Side-chain preferences of a minibinder for an XRE family regulator

An arginine projects from a helix of the target, an XRE family transcriptional regulator from Nevskiaceae, toward two helices of a 94-residue minibinder. The structures described here, like every gain or loss in binding, come from computation rather than experiment.

Target sequence: MPRSRKSRYADEYRVLLELLADARIASGITQVELSKKTGTSQGMLSKIERGVVRIDMADLLDYIDGIGADPIAFMTSYLKAIGWKPSGKKRKS

Starting binder: GLSLKELIEKYKELVKKLIEVIKKAFGGAFKKFAKEMKKALKEALKKGLDPIEALVHFAMKKIKKNPPDQEEFEKEVNAIADEGDALIEEIKAQ

Predicted complex (target, then binder):
């Protein structure tokens, strides 16, 4: 059966978390160091990365900034990873 | 309270426990992933990263390809991660 809209969103959210953790680890910044830069506790960052607690947009931007990445570039990578397309622009005749 | 040395030893034991949880989840496939896991842990230690966060990241990334008991695996890993977070907070308080 085709995946439901809810299942597709869950998969896409897990991709976001994987990309976030991958980026932090690649930068060499620990959860403790990131907690100091963002004001989000290390335990909360741990829960966010594991998908136990959802991240809101403001905390997401603070996370990306805290690891020294560019939020626009990160979101571009995320959109590509999930295959996102603008409505009405997927094909040209 | 526990001394810094005792907290570090508790943390090391928790790392060993997490590795055993990962071994159980991979089952017969563990040999296939063991080199990759050891590499991920080595790289994390070189960067000064927390070993439990590195192993949790590795485990969630590799096991998410539908292991038979993914829910039980995630519960066990999350319990260990929460305990690890608590130990890190105590170590920071030193």
């Amino acid at each position: 059966m085709p995946r439901s809209r809810k299942s597709r969103y869950a998969d896409e959210y897990r991709v976001l978390l994987e990309l976030l953790a991958d980026a932090r680890i690649a930068s060499g910044i620990t959860q403790v160091e990131l907690s100091k830069k963002t004001g989000t506790s290390q335990g909360m960052l741990s829960k966010i990365e594991r998908g136990v607690v959802r991240i809101d947009m403001a905390d997401l931007l603070d996370y990306i900034d805290g690891i020294g990445a560019d939020p626009i570039a990160f979101m571009t990578s995320y959109l590509k990873a999930i295959g996102w397309k603008p409505s009405g622009k997927k094909r040209k005749s | 309270g526990l001394s810094l040395k005792e907290l570090i030893e508790k943390y090391k034991e928790l790392v060993k426990k997490l590795i055993e949880v990962i071994k159980k989840a991979f089952g017969g496939a563990f040999k296939k992933f063991a080199k990759e896991m050891k590499k991920a842990l080595k790289e994390a230690l070189k960067k000064g990263l927390d070993p439990i966060e590195a192993l949790v990241h590795f485990a969630m990334k590799k096991i998410k390809k539908n292991p038979p008991d993914q829910e039980e695996f995630e519960k066990e890993v999350n319990a260990i991660a929460d305990e690890g977070d608590a130990l890190i907070e105590e170590i920071k308080a030193q």

This arginine, target Arg50, meets Val56 on binder helix 3 and Asn78, Ala81, Asp82 and Asp85 on helix 4. All mutations are in the binder, and each variant is built on and compared with the baseline, the best design so far.

For the Asp82→Tyr variant, predicted binding deteriorates sharply. Asp82 forms salt bridges with target Lys47 and Arg50, which a bulky, neutral ring cannot replace. That loss is a likely cause, although the variant cannot be placed reliably on the target.

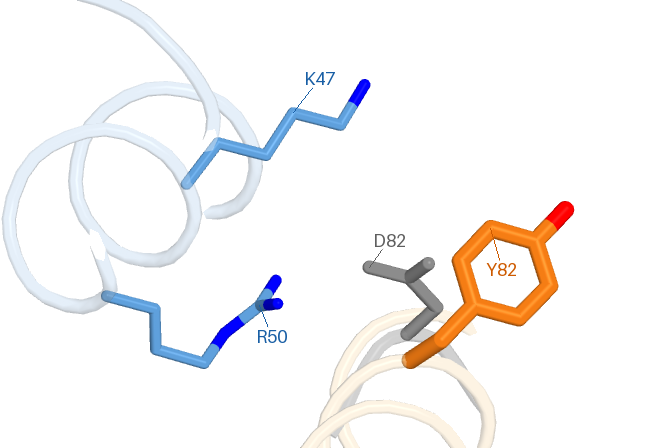
Asp82→Tyr beside target Lys47 and Arg50, with the old side chain gray, the new one orange and target residues blue. Only one of the repeated predictions is pictured each time, with dashes for its possible hydrogen bonds; the text follows the consensus of the predictions, so the two can differ.

When it comes to Asp82→Asn with Ile88→Met, modelled binding gets worse, again without a dependable structure. Asparagine keeps the size of Asp82 but removes its charge, while Ile88, also on helix 4, only grazes target Val32 and Gln42 in the baseline. The missing charge is the likelier explanation, but the mutations are not separated.

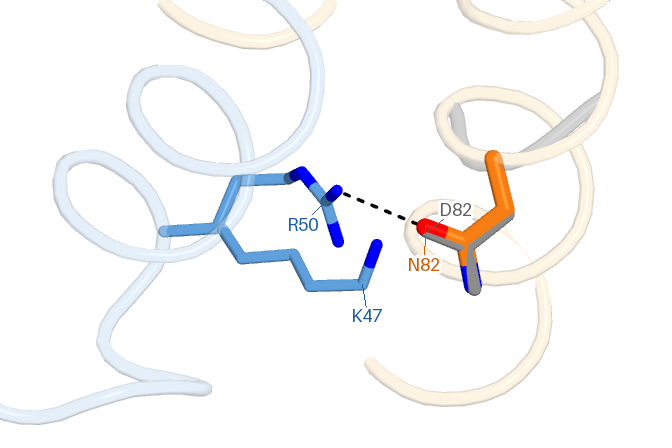
Asp82→Asn with target Lys47 and Arg50.

If the binder undergoes Glu53→Gln and Asn78→Lys, its complex is expected to form far less readily. Glu53, on helix 3, normally pairs with target Arg24 and rests against target Gln31, while Asn78 hydrogen-bonds to target Arg50. The new arrangement is uncertain, but removing an acid beside one arginine and adding a base beside another could both be costly.

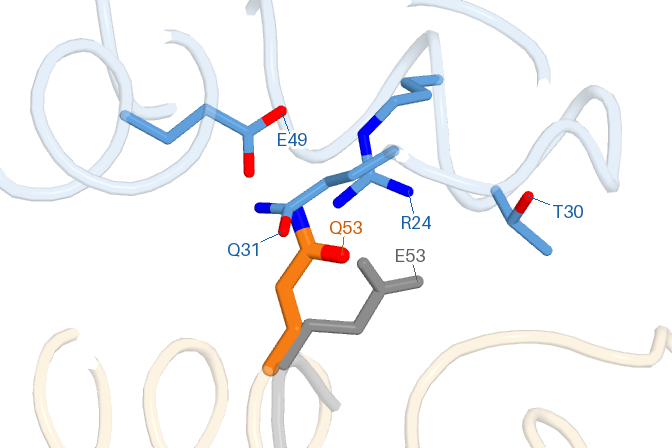
Glu53→Gln, superimposed on the baseline's pose, with target Arg24 and Gln31.

Lys92→Gln improves predicted binding and enters the baseline. Both side chains lie against target Val32 from the end of helix 4, so the contacts do not explain the gain. A neutral amide may simply suit a hydrophobic neighbor better.

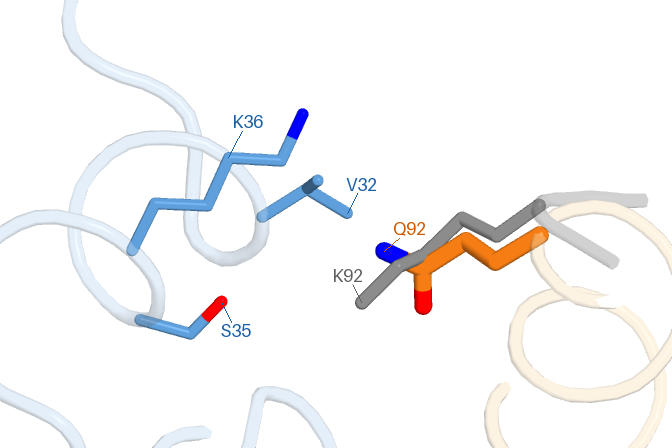
Lys92→Gln with target Val32, Ser35 and Lys36.

Computed binding strength for the Lys61→Gln and Lys64→Arg variant seems lower than for the baseline. On helix 3, position 61 trades a salt bridge with target Asp22 for a hydrogen bond to target Glu18. Position 64 still touches target Arg14 and pairs with target Glu18, which points tentatively to the lost charge at 61.

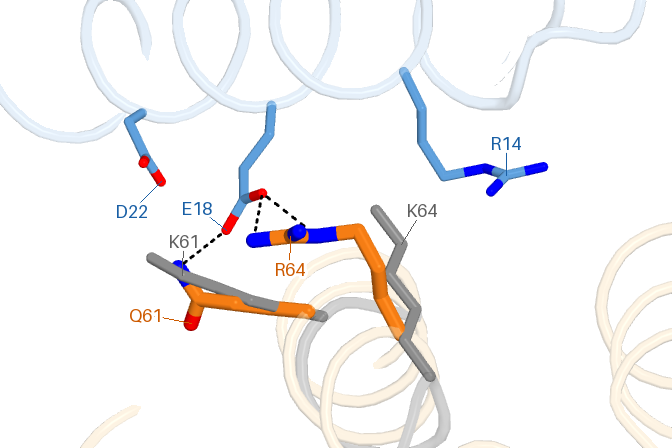
Lys61→Gln and Lys64→Arg with target Arg14, Glu18 and Asp22.

If we introduce Asn78→Asp, predicted binding holds about steady, and the baseline keeps asparagine. The hydrogen bond to target Arg50 gives way to salt bridges with target Arg8 and Arg50. The cost of drawing another carboxylate out of water may offset their attraction.

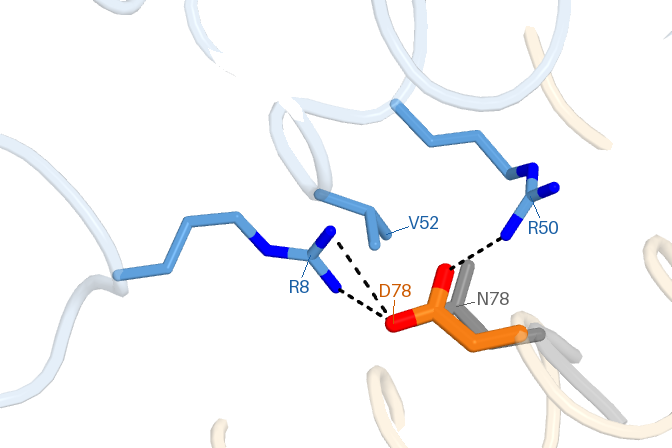
Asn78→Asp with target Arg8, Arg50 and Val52.

For the Leu49→Phe and Gln70→Pro variant, computed binding improves, and both mutations are kept. Leu49, in a binder loop, covers target Ile25, Ile29 and Thr30, and the larger ring also reaches target Gly28. Elsewhere, binder Met60 settles against target Arg50, while binder Lys47 loses its contact with target Gly28 and its hydrogen bond to the target's Ile25 backbone. Position 70, on helix 4, makes no lasting contact in either form, so broader packing is a plausible but unproven cause.

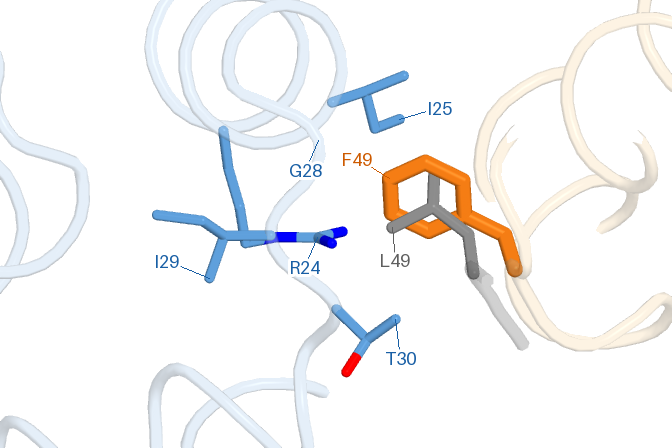
Leu49→Phe with target Ile25, Gly28, Ile29 and Thr30.

When it comes to Glu53→Leu, predicted binding gets worse. Leucine still leans on target Gln31 but cannot form the salt bridge with target Arg24, suggesting that packing does not substitute for charge here.

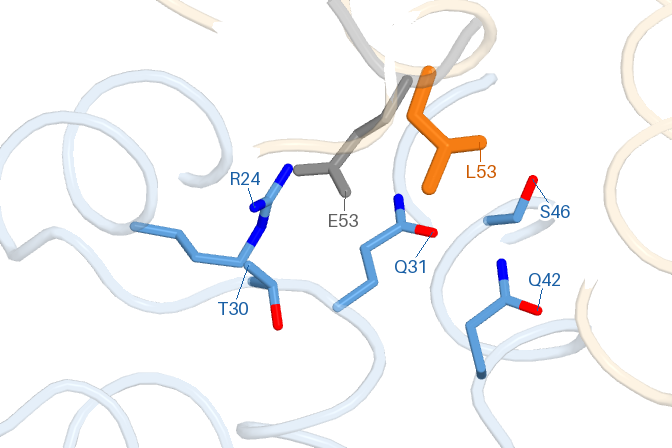
Glu53→Leu with target Arg24 and Gln31.

If the binder undergoes Phe49→Ser, the complex is predicted to form much less readily. Where the ring spans target Ile25, Gly28, Ile29 and Thr30, the small, polar serine merely brushes the threonine. This patch appears to need a broad hydrophobic partner.

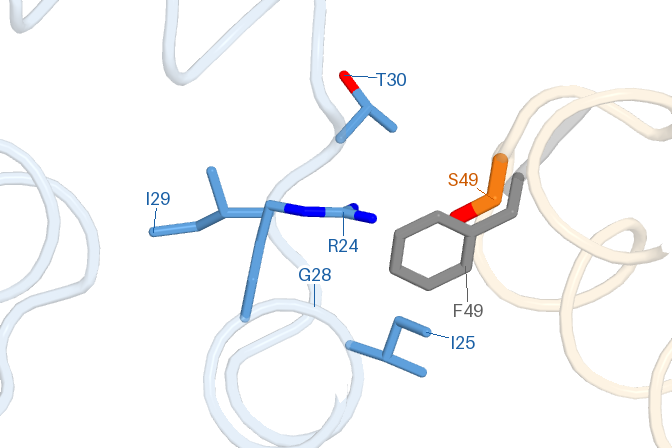
Phe49→Ser with target Ile25, Gly28, Ile29 and Thr30.

Gly48→Gln with His57→Asn weakens modelled binding. Loop position 48 only skims target Thr30 before and after. On helix 3, His57 lies against target Ala21, Asp22 and Ile25 and hydrogen-bonds to the aspartate, whereas asparagine retains only the isoleucine contact. Its shorter reach probably accounts for the decline.

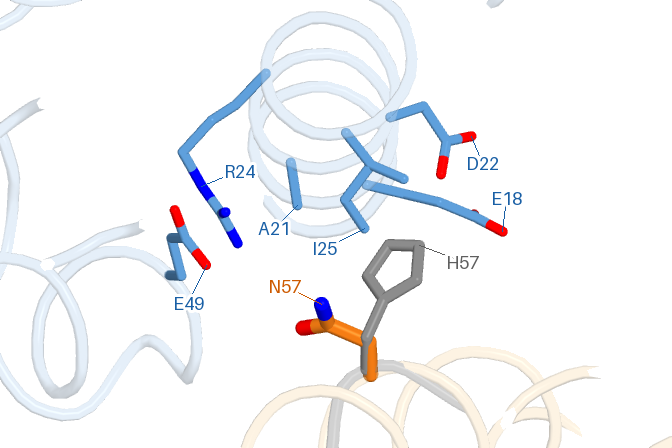
His57→Asn with target Ala21, Asp22 and Ile25.

Predicted binding strength for the Lys64→Arg and Asn78→Asp variant seems far lower than for the baseline. Position 64 loses its salt bridge with target Glu18 and lies against the positively charged target Arg14, while position 78 turns its hydrogen bond with target Arg50 into a salt bridge. Since Asn78→Asp alone is neutral on an earlier baseline, suspicion falls on Arg64. That arginine keeps its bridge when paired with Lys61→Gln, however, so context may matter.

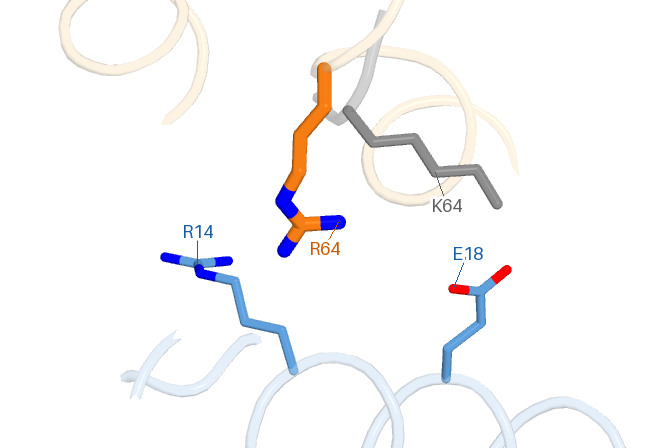
Lys64→Arg with target Arg14 and Glu18.

If we introduce Ala44→Met and Gly84→Arg, we see tighter predicted binding, and both join the baseline. Neither original residue holds a contact with the target. Met44 now reaches target Ile25 from helix 2, and Arg84 hydrogen-bonds to target Gln31 from helix 4. Binder Glu53 gains a hydrogen bond to that glutamine's backbone, although His57 leaves target Ala21 and Gln92 leaves target Val32. Either longer side chain, or both, may supply the gain.

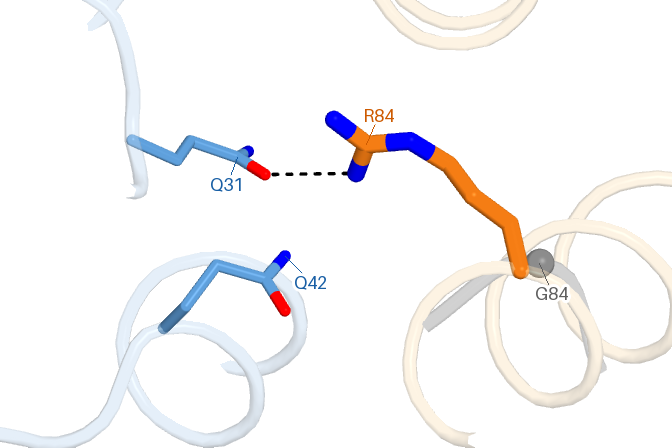
Gly84→Arg with target Gln31 and Gln42.

For the Ala81→Arg and Asp85→Glu variant, modelled binding deteriorates greatly. Alanine fits against target Arg50, whereas arginine brings a like charge close to it. Glu85 keeps bonds to target Gln42, Ser46 and Arg50 and adds a salt bridge with target Lys47, but leaves target Gly43. Helix 3 suffers too: Glu53 and His57 lose their hydrogen bonds to target Gln31 and Asp22, Val56 parts from target Arg50, and Glu53 nears target Glu49. Repulsion and crowding may together shift the interface.

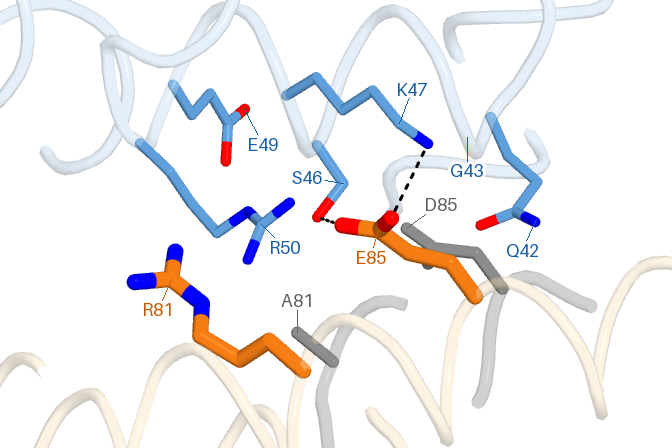
Ala81→Arg and Asp85→Glu with target Gln42, Ser46, Lys47 and Arg50.

When it comes to Phe33→Leu with Lys65→Asp, predicted binding gets better, and both are carried forward. These positions, on helices 2 and 3, make no persistent contact with the target before or after, so the contacts leave this gain unexplained.

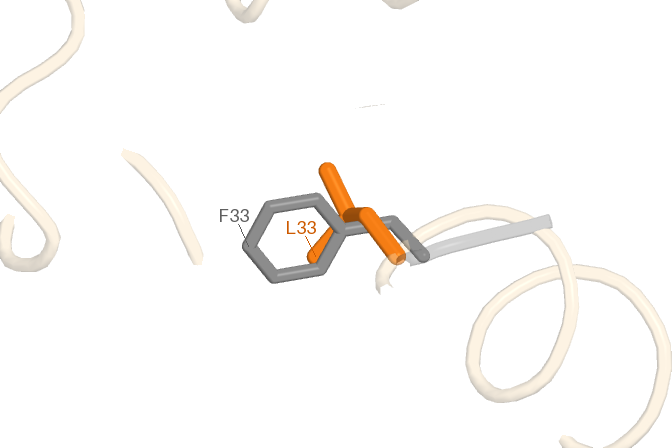
Phe33→Leu, with no target residue near enough to be drawn.

If the binder undergoes Arg84→Ala and Asp85→Glu, its complex is expected to form far less readily. Alanine gives up the hydrogen bond to target Gln31. Glutamate loses the one to target Gln42, though it keeps bonds to target Ser46 and Arg50 and pairs with target Lys47. Both variants containing Glu85 fare badly, hinting that it is too long, but neither isolates it.

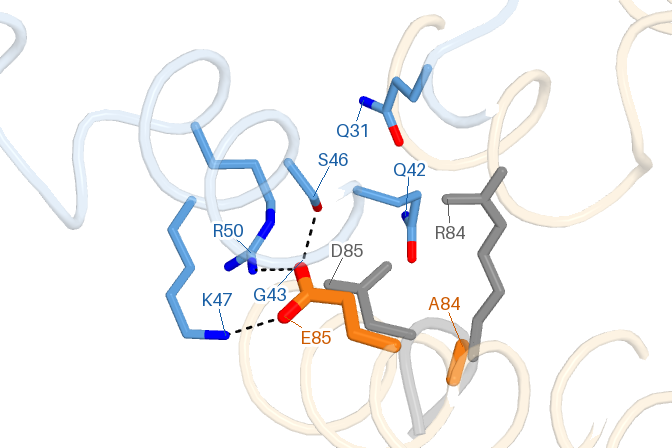
Arg84→Ala and Asp85→Glu with target Gln31, Gln42, Ser46, Lys47 and Arg50.

Ile88→Ser weakens predicted binding. Isoleucine rests against target Gln42 in this baseline, and serine hydrogen-bonds to it instead. The nonpolar contact seems worth more than a bond for which water can compete.

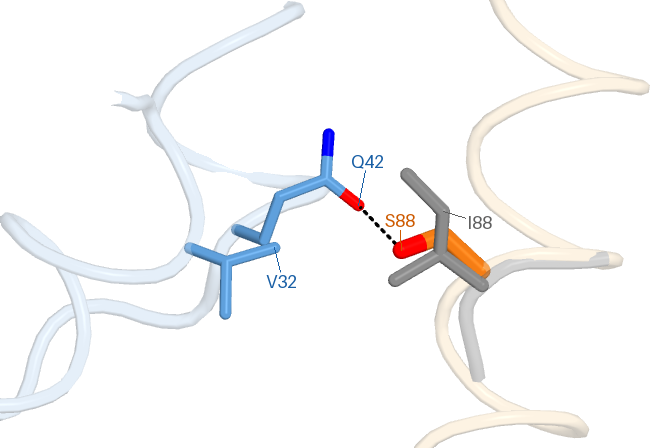
Ile88→Ser with target Val32 and Gln42.

The best design therefore combines Phe33→Leu, Ala44→Met, Leu49→Phe, Lys65→Asp, Gln70→Pro, Gly84→Arg and Lys92→Gln. It is predicted to bind far better than the starting binder, and its interface is modelled with confidence.

Final binder: GLSLKELIEKYKELVKKLIEVIKKAFGGAFKKLAKEMKKALKEMLKKGFDPIEALVHFAMKKIKDNPPDPEEFEKEVNAIADERDALIEEIQAQ

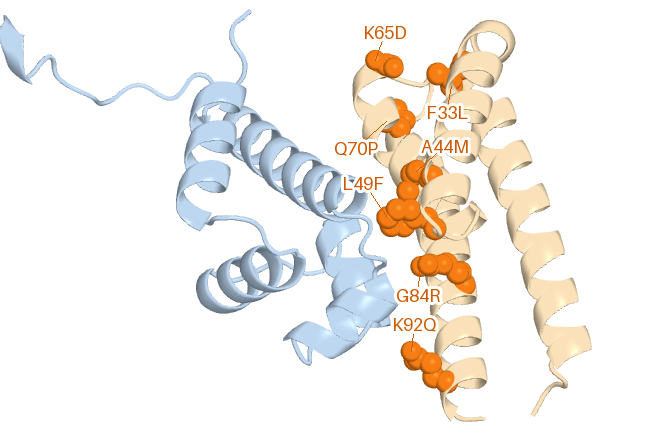
The whole final complex, with the target pale blue, the binder pale orange and side chains that differ from the start as orange spheres.

The predictions favor a binder that surrounds target Arg50 with aspartates at 82 and 85, a hydrogen-bond acceptor at 78, and nonpolar support from Val56, Met60 and a small Ala81. They also favor complementary charges along helix 3, with Glu53 facing target Arg24 and lysines at 61 and 64 facing the acidic patch of target Glu18 and Asp22. Around target Ile25, the preferred cover is a large hydrophobic residue at 49, joined by Met44 and His57. Arg84 reaching target Gln31, a nonpolar residue at 88 and glutamine rather than lysine at 92 complete the pattern.

The clearest changes to avoid are replacing the acids at 53 or 82 with neutral residues and shrinking positions 49 or 88 to serine. Paired mutations also caution against arginine at 64 or 81, glutamate at 85, asparagine at 57, glutamine at 61 and lysine at 78. On this target, an added salt bridge or hydrogen bond does not by itself ensure better predicted binding.